The starting design is a nanobody (VHH) modelled against a DNA-binding helix-turn-helix protein. All structures and outcomes here are computed, and none has been measured in an experiment.

Target sequence: MNPEEKGNSAAGVILKILRERRNFTYKELSSKLDGVPIDLIIDLESGALPMTNELARKISNLFDVPISLFLK

Starting nanobody: QVQLVESGGGLVQPGGSLRLSCAASGFTFSDHNVNWYRQVPGQGLEWVTSIETDGSTSYADSVKGRFTVSRDNPKSTVSLQMNSLKPEDTGVYYCMAILVKNLIIKHWGQGTQVTVSS

Folding the sequences together gives this model.
Amino acid sequence: MNPEEKGNSAAGVILKILRERRNFTYKELSSKLDGVPIDLIIDLESGALPMTNELARKISNLFDVPISLFLK
Amino acid sequence: QVQLVESGGGLVQPGGSLRLSCAASGFTFSDHNVNWYRQVPGQGLEWVTSIETDGSTSYADSVKGRFTVSRDNPKSTVSLQMNSLKPEDTGVYYCMAILVKNLIIKHWGQGTQVTVSS
Repeated sequence: MNPEEKGNSAAGVILKILRERRNFTYKELSSKLDGVPIDLIIDLESGALPMTNELARKISNLFDVPISLFLK
Repeated sequence: QVQLVESGGGLVQPGGSLRLSCAASGFTFSDHNVNWYRQVPGQGLEWVTSIETDGSTSYADSVKGRFTVSRDNPKSTVSLQMNSLKPEDTGVYYCMAILVKNLIIKHWGQGTQVTVSS
């Protein structure tokens, strides 16, 4: 059973753009997000899993962008 | 036949403890990282903790210091010790095993209910 997708595909696209602009590998991004799993990062970018408020906050702080880019 | 089965959920008072178990069969467990997720009422699926094949662990900020994940590869199990439980920890907890060499290959459990309420 796969959980229903509740994420925002625009949030995932923004995360992918930010990661690629910094030339981070998934492993580097995982480390910078305090061990958030690589498979979760991939699923966030594709929209397969939702971006929670906690993760949006970590990402917005890492990239110094408004958290609103990742929320509804 | 591939199976992941969560167990150990139940009703507990705030401040209490539960120990969840995730038992795997039908695949090479030692080649898989394991994530715990929870489905919180009215919210999407939330990542809780992960344990990698080498035993490395990571935790969401909301559970750090309260939850401990461990694995026993010979027994093909992962355990999640949950201490100092809060009402906001209420939800259905899922384990998910993901093949390290191919991160699209995932096995999901069916979930176990955790309810923290007085």

Numbering runs sequentially along each chain rather than following an antibody scheme. The nanobody uses its framework as well as its loops. N35 in CDR1 hydrogen-bonds to the target's D39, while in CDR3, I98 rests against D39, L103 against the target's I38, and K106 forms a salt bridge with the target's D43. Framework W47 covers the target's V36, P37 and L40, Y37 meets its L49, and S58 in CDR2 hydrogen-bonds to the backbone of its G35. The binder's D61 pairs with the target's K58, though both D61 and E46 sit near the like charge of the target's E54.

Each candidate is compared with the parent sequence, meaning the best design up to that point.

## Candidate 1: position 98

I to Y at position 98, in CDR3, is predicted to diminish binding. The isoleucine lies against the target's D39, and with tyrosine the model finds no reliable placement for the nanobody. The larger ring may fit poorly, but there are no new contacts to check that against.

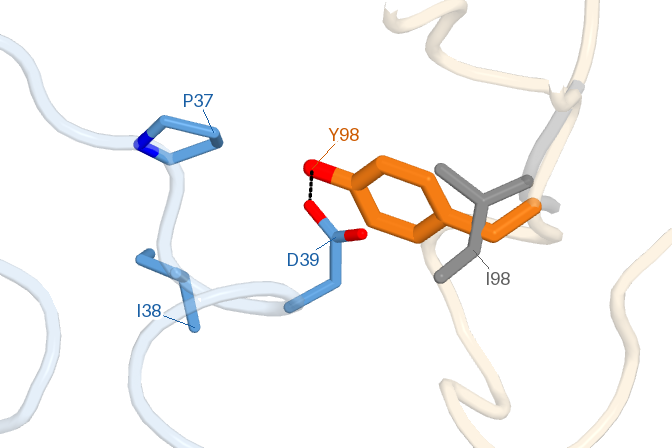
I to Y at position 98 beside the target's P37, I38 and D39, with the old side chain gray, the new one orange and target residues blue. In every panel, a dashed line is a polar contact in that particular model; the discussion ignores those that don't recur across predictions.

## Candidate 2: position 104

With I to R at position 104, also in CDR3, computed binding goes up. Neither residue holds a consistent contact with the target, so the contacts don't explain the gain. A positive charge might suit a site carrying the target's acidic D39 and D43. R104 joins the parent sequence.

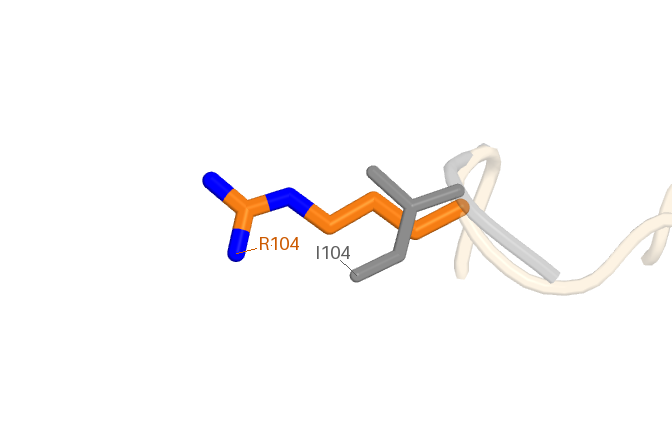
I to R at position 104, with no target residue near enough to draw.

## Candidate 3: position 98

I to Y at position 98, now alongside R104, underperforms in silico by a wide margin. Tyrosine lies against the target's D39 as isoleucine does, but the binder's L103 loses the target's I38. The extra bulk plausibly disturbs how the rest of CDR3 sits.

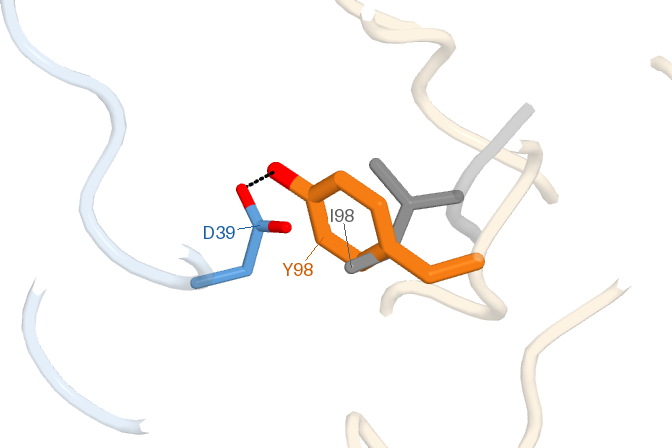
I to Y at position 98, shown with the target's D39.

## Candidate 4: position 105

I to K at position 105 makes the nanobody less likely to bind, by the model. This CDR3 position has no lasting target contact before or after. Elsewhere, the binder's L45 picks up the target's P3, while L103 lets go of I38. The effect may be indirect, through loop shape, and positive charge evidently isn't favored everywhere in CDR3.

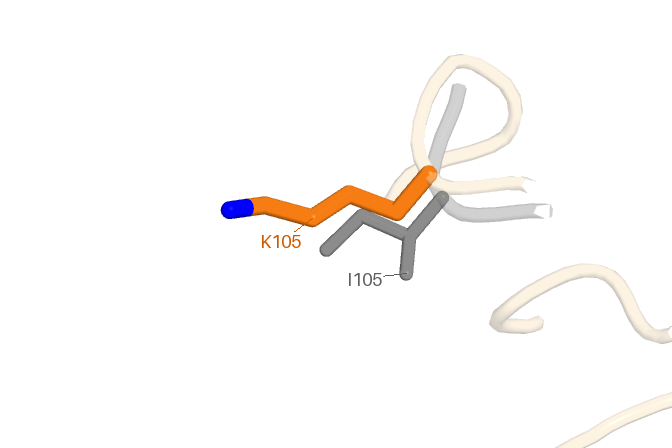
I to K at position 105, where no target residue is within drawing range.

## Candidate 5: position 98

For I to R at position 98, computed binding goes down sharply. Arginine keeps the contact with the target's D39 and adds salt bridges to D39 and D43, while the binder's N35 settles against D39. However, L103 trades the target's I38 for I42, W47 loses the target's V36, and S58 no longer lies snugly against G35. The long side chain seems to buy its charge pairs at the cost of fit elsewhere.

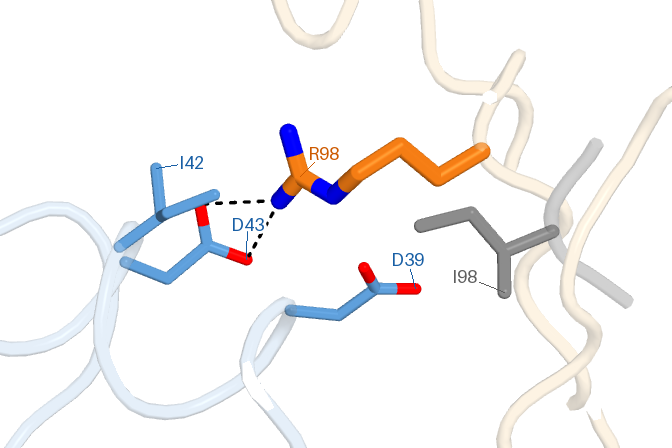
I to R at position 98 with the target's D39, I42 and D43.

## Candidate 6: position 35

N to F at position 35, in CDR1, is predicted to diminish binding greatly. Asparagine hydrogen-bonds to the target's D39, and the phenylalanine variant has no dependable docked arrangement. Its ring cannot make that bond and may be too large for the space.

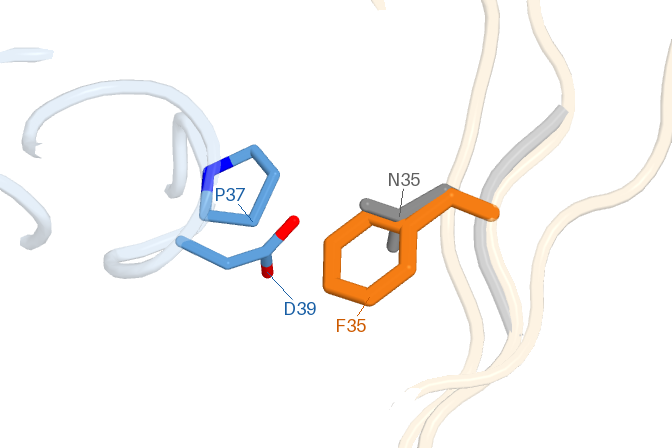
N to F at position 35, with the variant laid onto the earlier design's pose near the target's P37 and D39.

## Candidate 7: position 52

E to Q at position 52, in CDR2, outperforms the parent sequence in silico. Neither side chain touches the target consistently, and the contact gained is elsewhere, between the binder's L45 and the target's P3. Glutamine keeps roughly the same shape without the negative charge, which may help against an acidic site, though the contacts don't establish this. Q52 is carried forward.

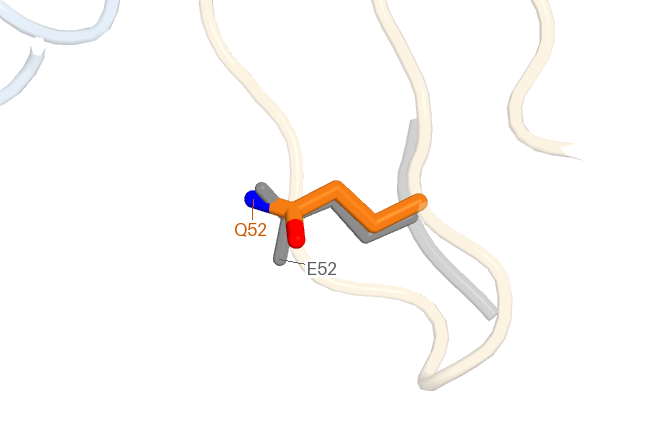
E to Q at position 52, with no target residue close enough to show.

## Candidate 8: position 98

I to R at position 98, this time with Q52 present, leaves the nanobody far less likely to bind, by the model. Arginine again forms salt bridges with the target's D39 and D43. The binder's N33 and N35 gain contacts with D39, L103 reaches I42, and like-charge encounters with the target's E54 and D34 disappear.

That all looks attractive, but S58 again loses its close fit against the target's G35. Since tyrosine also fares poorly here, a compact side chain probably matters more than charge pairing. I98 stays.

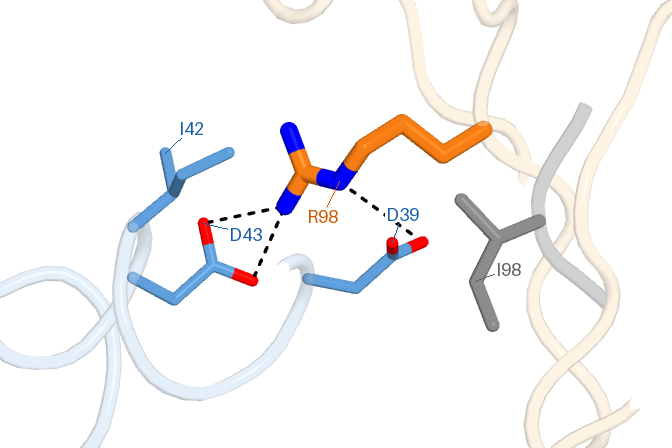
I to R at position 98, drawn with the target's D39, I42 and D43.

## Candidate 9: position 32

H to N at position 32, in CDR1, is predicted to boost binding. Neither residue has a stable target contact, but the nanobody shifts its pose. The binder's N33 replaces N35 as the hydrogen-bond partner of the target's D39, and W47 gains the target's L55 and K58. Y37 leaves the target's L49, and E46 no longer has a like-charge encounter with E54.

The benefit presumably comes from this reseating, although how the edit causes it is unclear. N32 enters the parent sequence, so its shifted pose is now the reference.

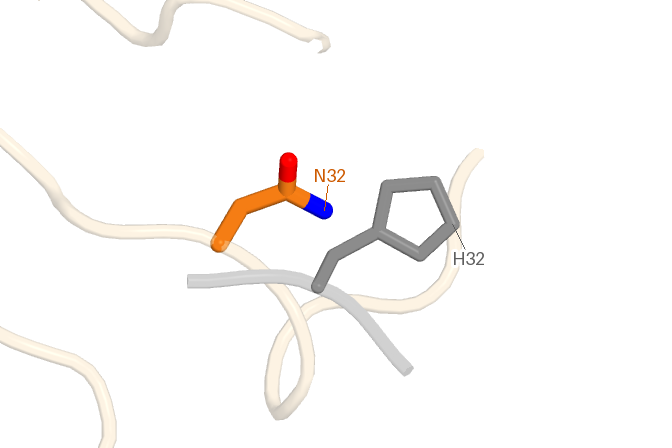
H to N at position 32, with no target residue in range to draw.

## Candidate 10: position 59

Y to F at position 59, in CDR2, leaves computed binding about the same. Both residues hydrogen-bond to the target's K58 through their own backbone, so the tyrosine hydroxyl appears dispensable. The binder's N35 gains contact with the target's L40, without evident benefit. The parent sequence keeps Y59.

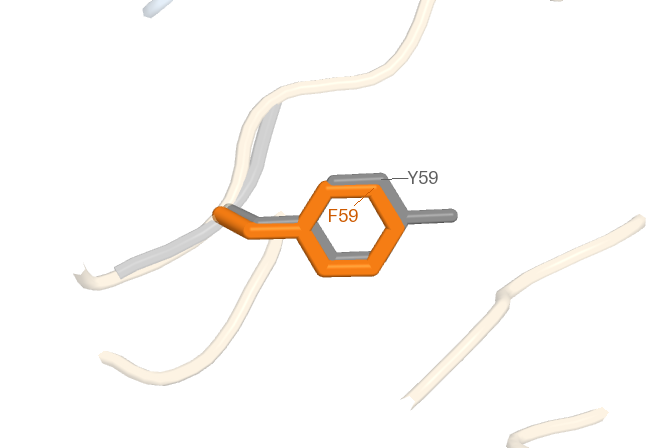
Y to F at position 59, with no target residue near enough to appear.

## Candidate 11: position 52

Q to Y at position 52 underperforms in silico. In the current pose, glutamine hydrogen-bonds to the backbone of the target's G35 and lies against P37, whereas tyrosine only grazes them. The bonds from the binder's N33 to D39 and Y59 to K58 go, as does I98's contact with the target's L40, and D61 comes near the like-charged D34. A slim, neutral amide seems to suit this target loop better than a ring or an acid.

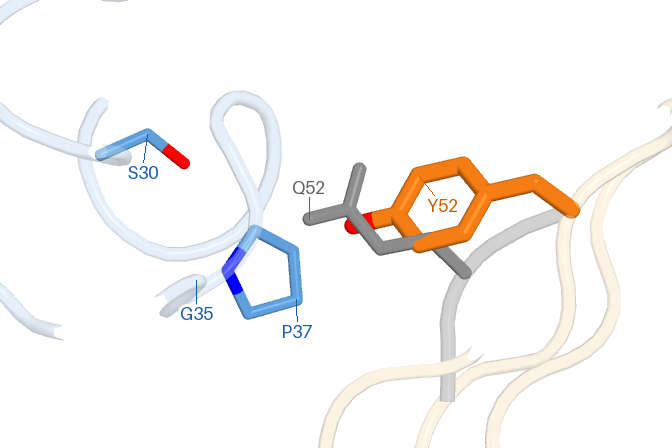
Q to Y at position 52 with the target's S30, G35 and P37.

## Candidate 12: position 35

Computed binding goes down steeply with N to D at position 35. Asparagine now only brushes the target's P37 and L40, yet the aspartate variant cannot be placed with any confidence. The two are similar in size, so a likely cost is negative charge beside that nonpolar patch and the target's D39. Together with the phenylalanine result, this suggests the position needs something small and neutral.

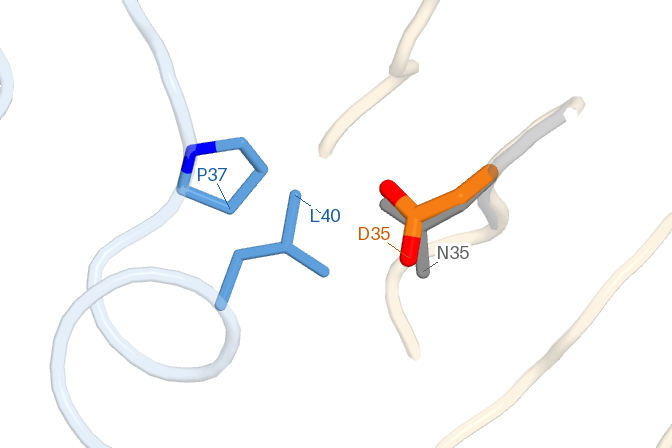
N to D at position 35, with the variant overlaid on the earlier design's pose by the target's P37 and L40.

## Candidate 13: position 104

R to L at position 104 is predicted to diminish binding heavily. In this parent sequence, arginine hydrogen-bonds to the backbone of the target's D39, lies along I42 and forms a salt bridge with D43. Leucine keeps none of this. The binder's I98 also loses the target's L40, and E46 is back near the like charge of E54. Arginine outperforms both isoleucine and leucine here, probably because it offers reach and positive charge together.

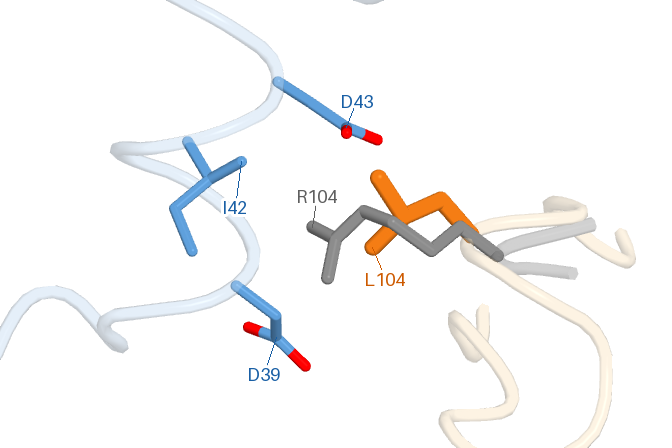
R to L at position 104 beside the target's D39, I42 and D43.

## Candidate 14: position 59

With Y to L at position 59, the nanobody is about as likely to bind as before, by the model. The backbone hydrogen bond to the target's K58 survives, suggesting that even the aromatic ring is optional. The edit is not kept.

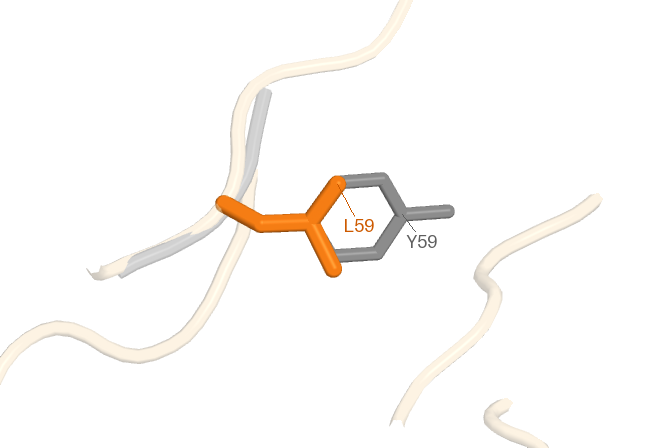
Y to L at position 59, with no target residue close enough to include.

## Candidate 15: position 58

S to Q at position 58, in CDR2, badly underperforms in silico. Serine nestles against the target's G35 and V36 and hydrogen-bonds to the G35 backbone, while glutamine meets P37 instead. The binder's N33 loses D39, and W47 loses the target's L55 and K58. New contacts from Y37 to the target's L49, and from L45 to its E5 and P50, don't compensate. The longer side chain probably prevents a close approach to the target loop.

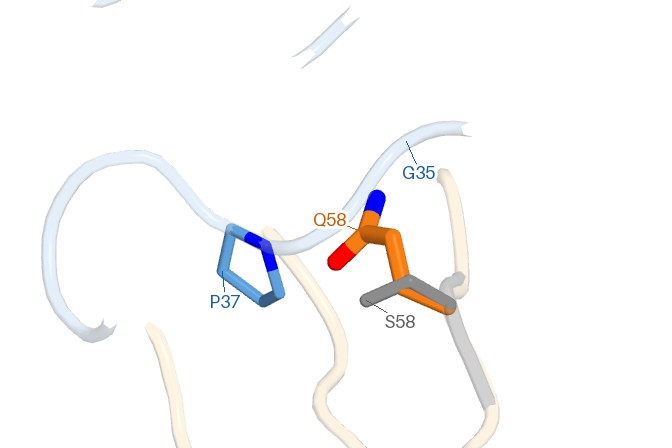
S to Q at position 58, with the old binder laid onto the new pose near the target's G35 and P37.

## Candidate 16: position 57

T to N at position 57, in CDR2, makes little difference to computed binding. Both side chains only skim the target's D34, consistent with a tolerant position at the edge of the interface. T57 stays.

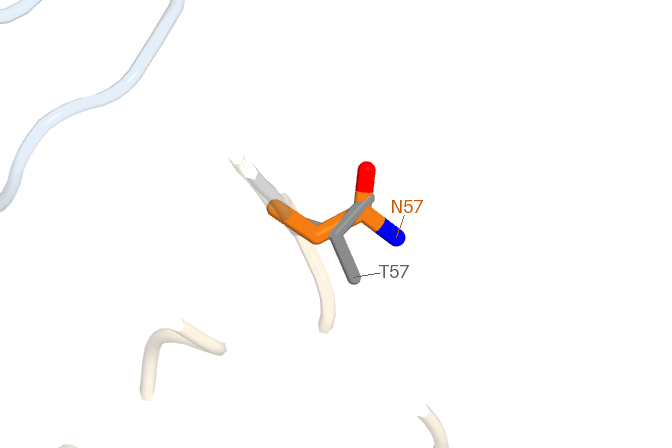
T to N at position 57, with no target residue sufficiently close to draw.

## What the predictions favor

The best design is candidate 9, which combines I to R at position 104, E to Q at position 52 and H to N at position 32. It is predicted to bind far better than the start, with moderate confidence in the modelled interface.

Final nanobody: QVQLVESGGGLVQPGGSLRLSCAASGFTFSDNNVNWYRQVPGQGLEWVTSIQTDGSTSYADSVKGRFTVSRDNPKSTVSLQMNSLKPEDTGVYYCMAILVKNLRIKHWGQGTQVTVSS

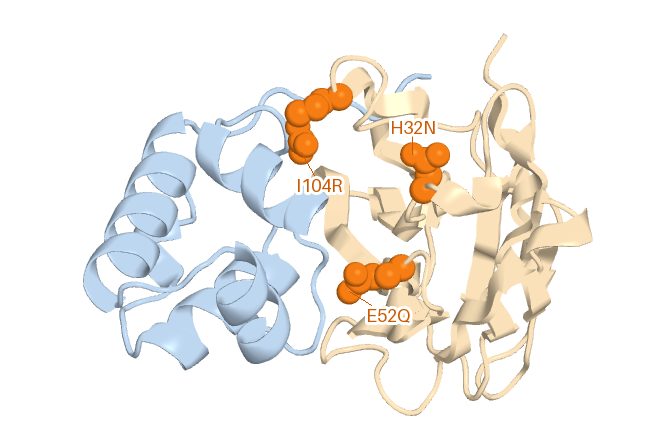
The whole final complex, with the target pale blue, the binder pale orange and side chains that differ from the start as orange spheres.

At the target's helix from D39 to D43, the predictions favor a long, positive arginine at binder position 104 and a compact isoleucine at 98, with N33 bonding to D39. Along the target's loop from G35 to P37, they favor neutral polar residues that can bond to the backbone: a small serine at 58 and glutamine at 52. Asparagine is preferred at 35, and also at 32, where it seems to act through the pose.

The framework supplies much of the remaining interface, though no edit tests it. W47 covers the target's V36, L55 and K58, while D61 and K64 pair with the target's K58 and D34 respectively. Binder positions 57 and 59 tolerate the substitutions tried.

The predictions argue against larger side chains at 35, 58 and 98, a ring at 52, acids at 35 or 52, purely hydrophobic residues at 104 and lysine at 105. On this target, an added salt bridge seems worthwhile only when the side chain making it also fits.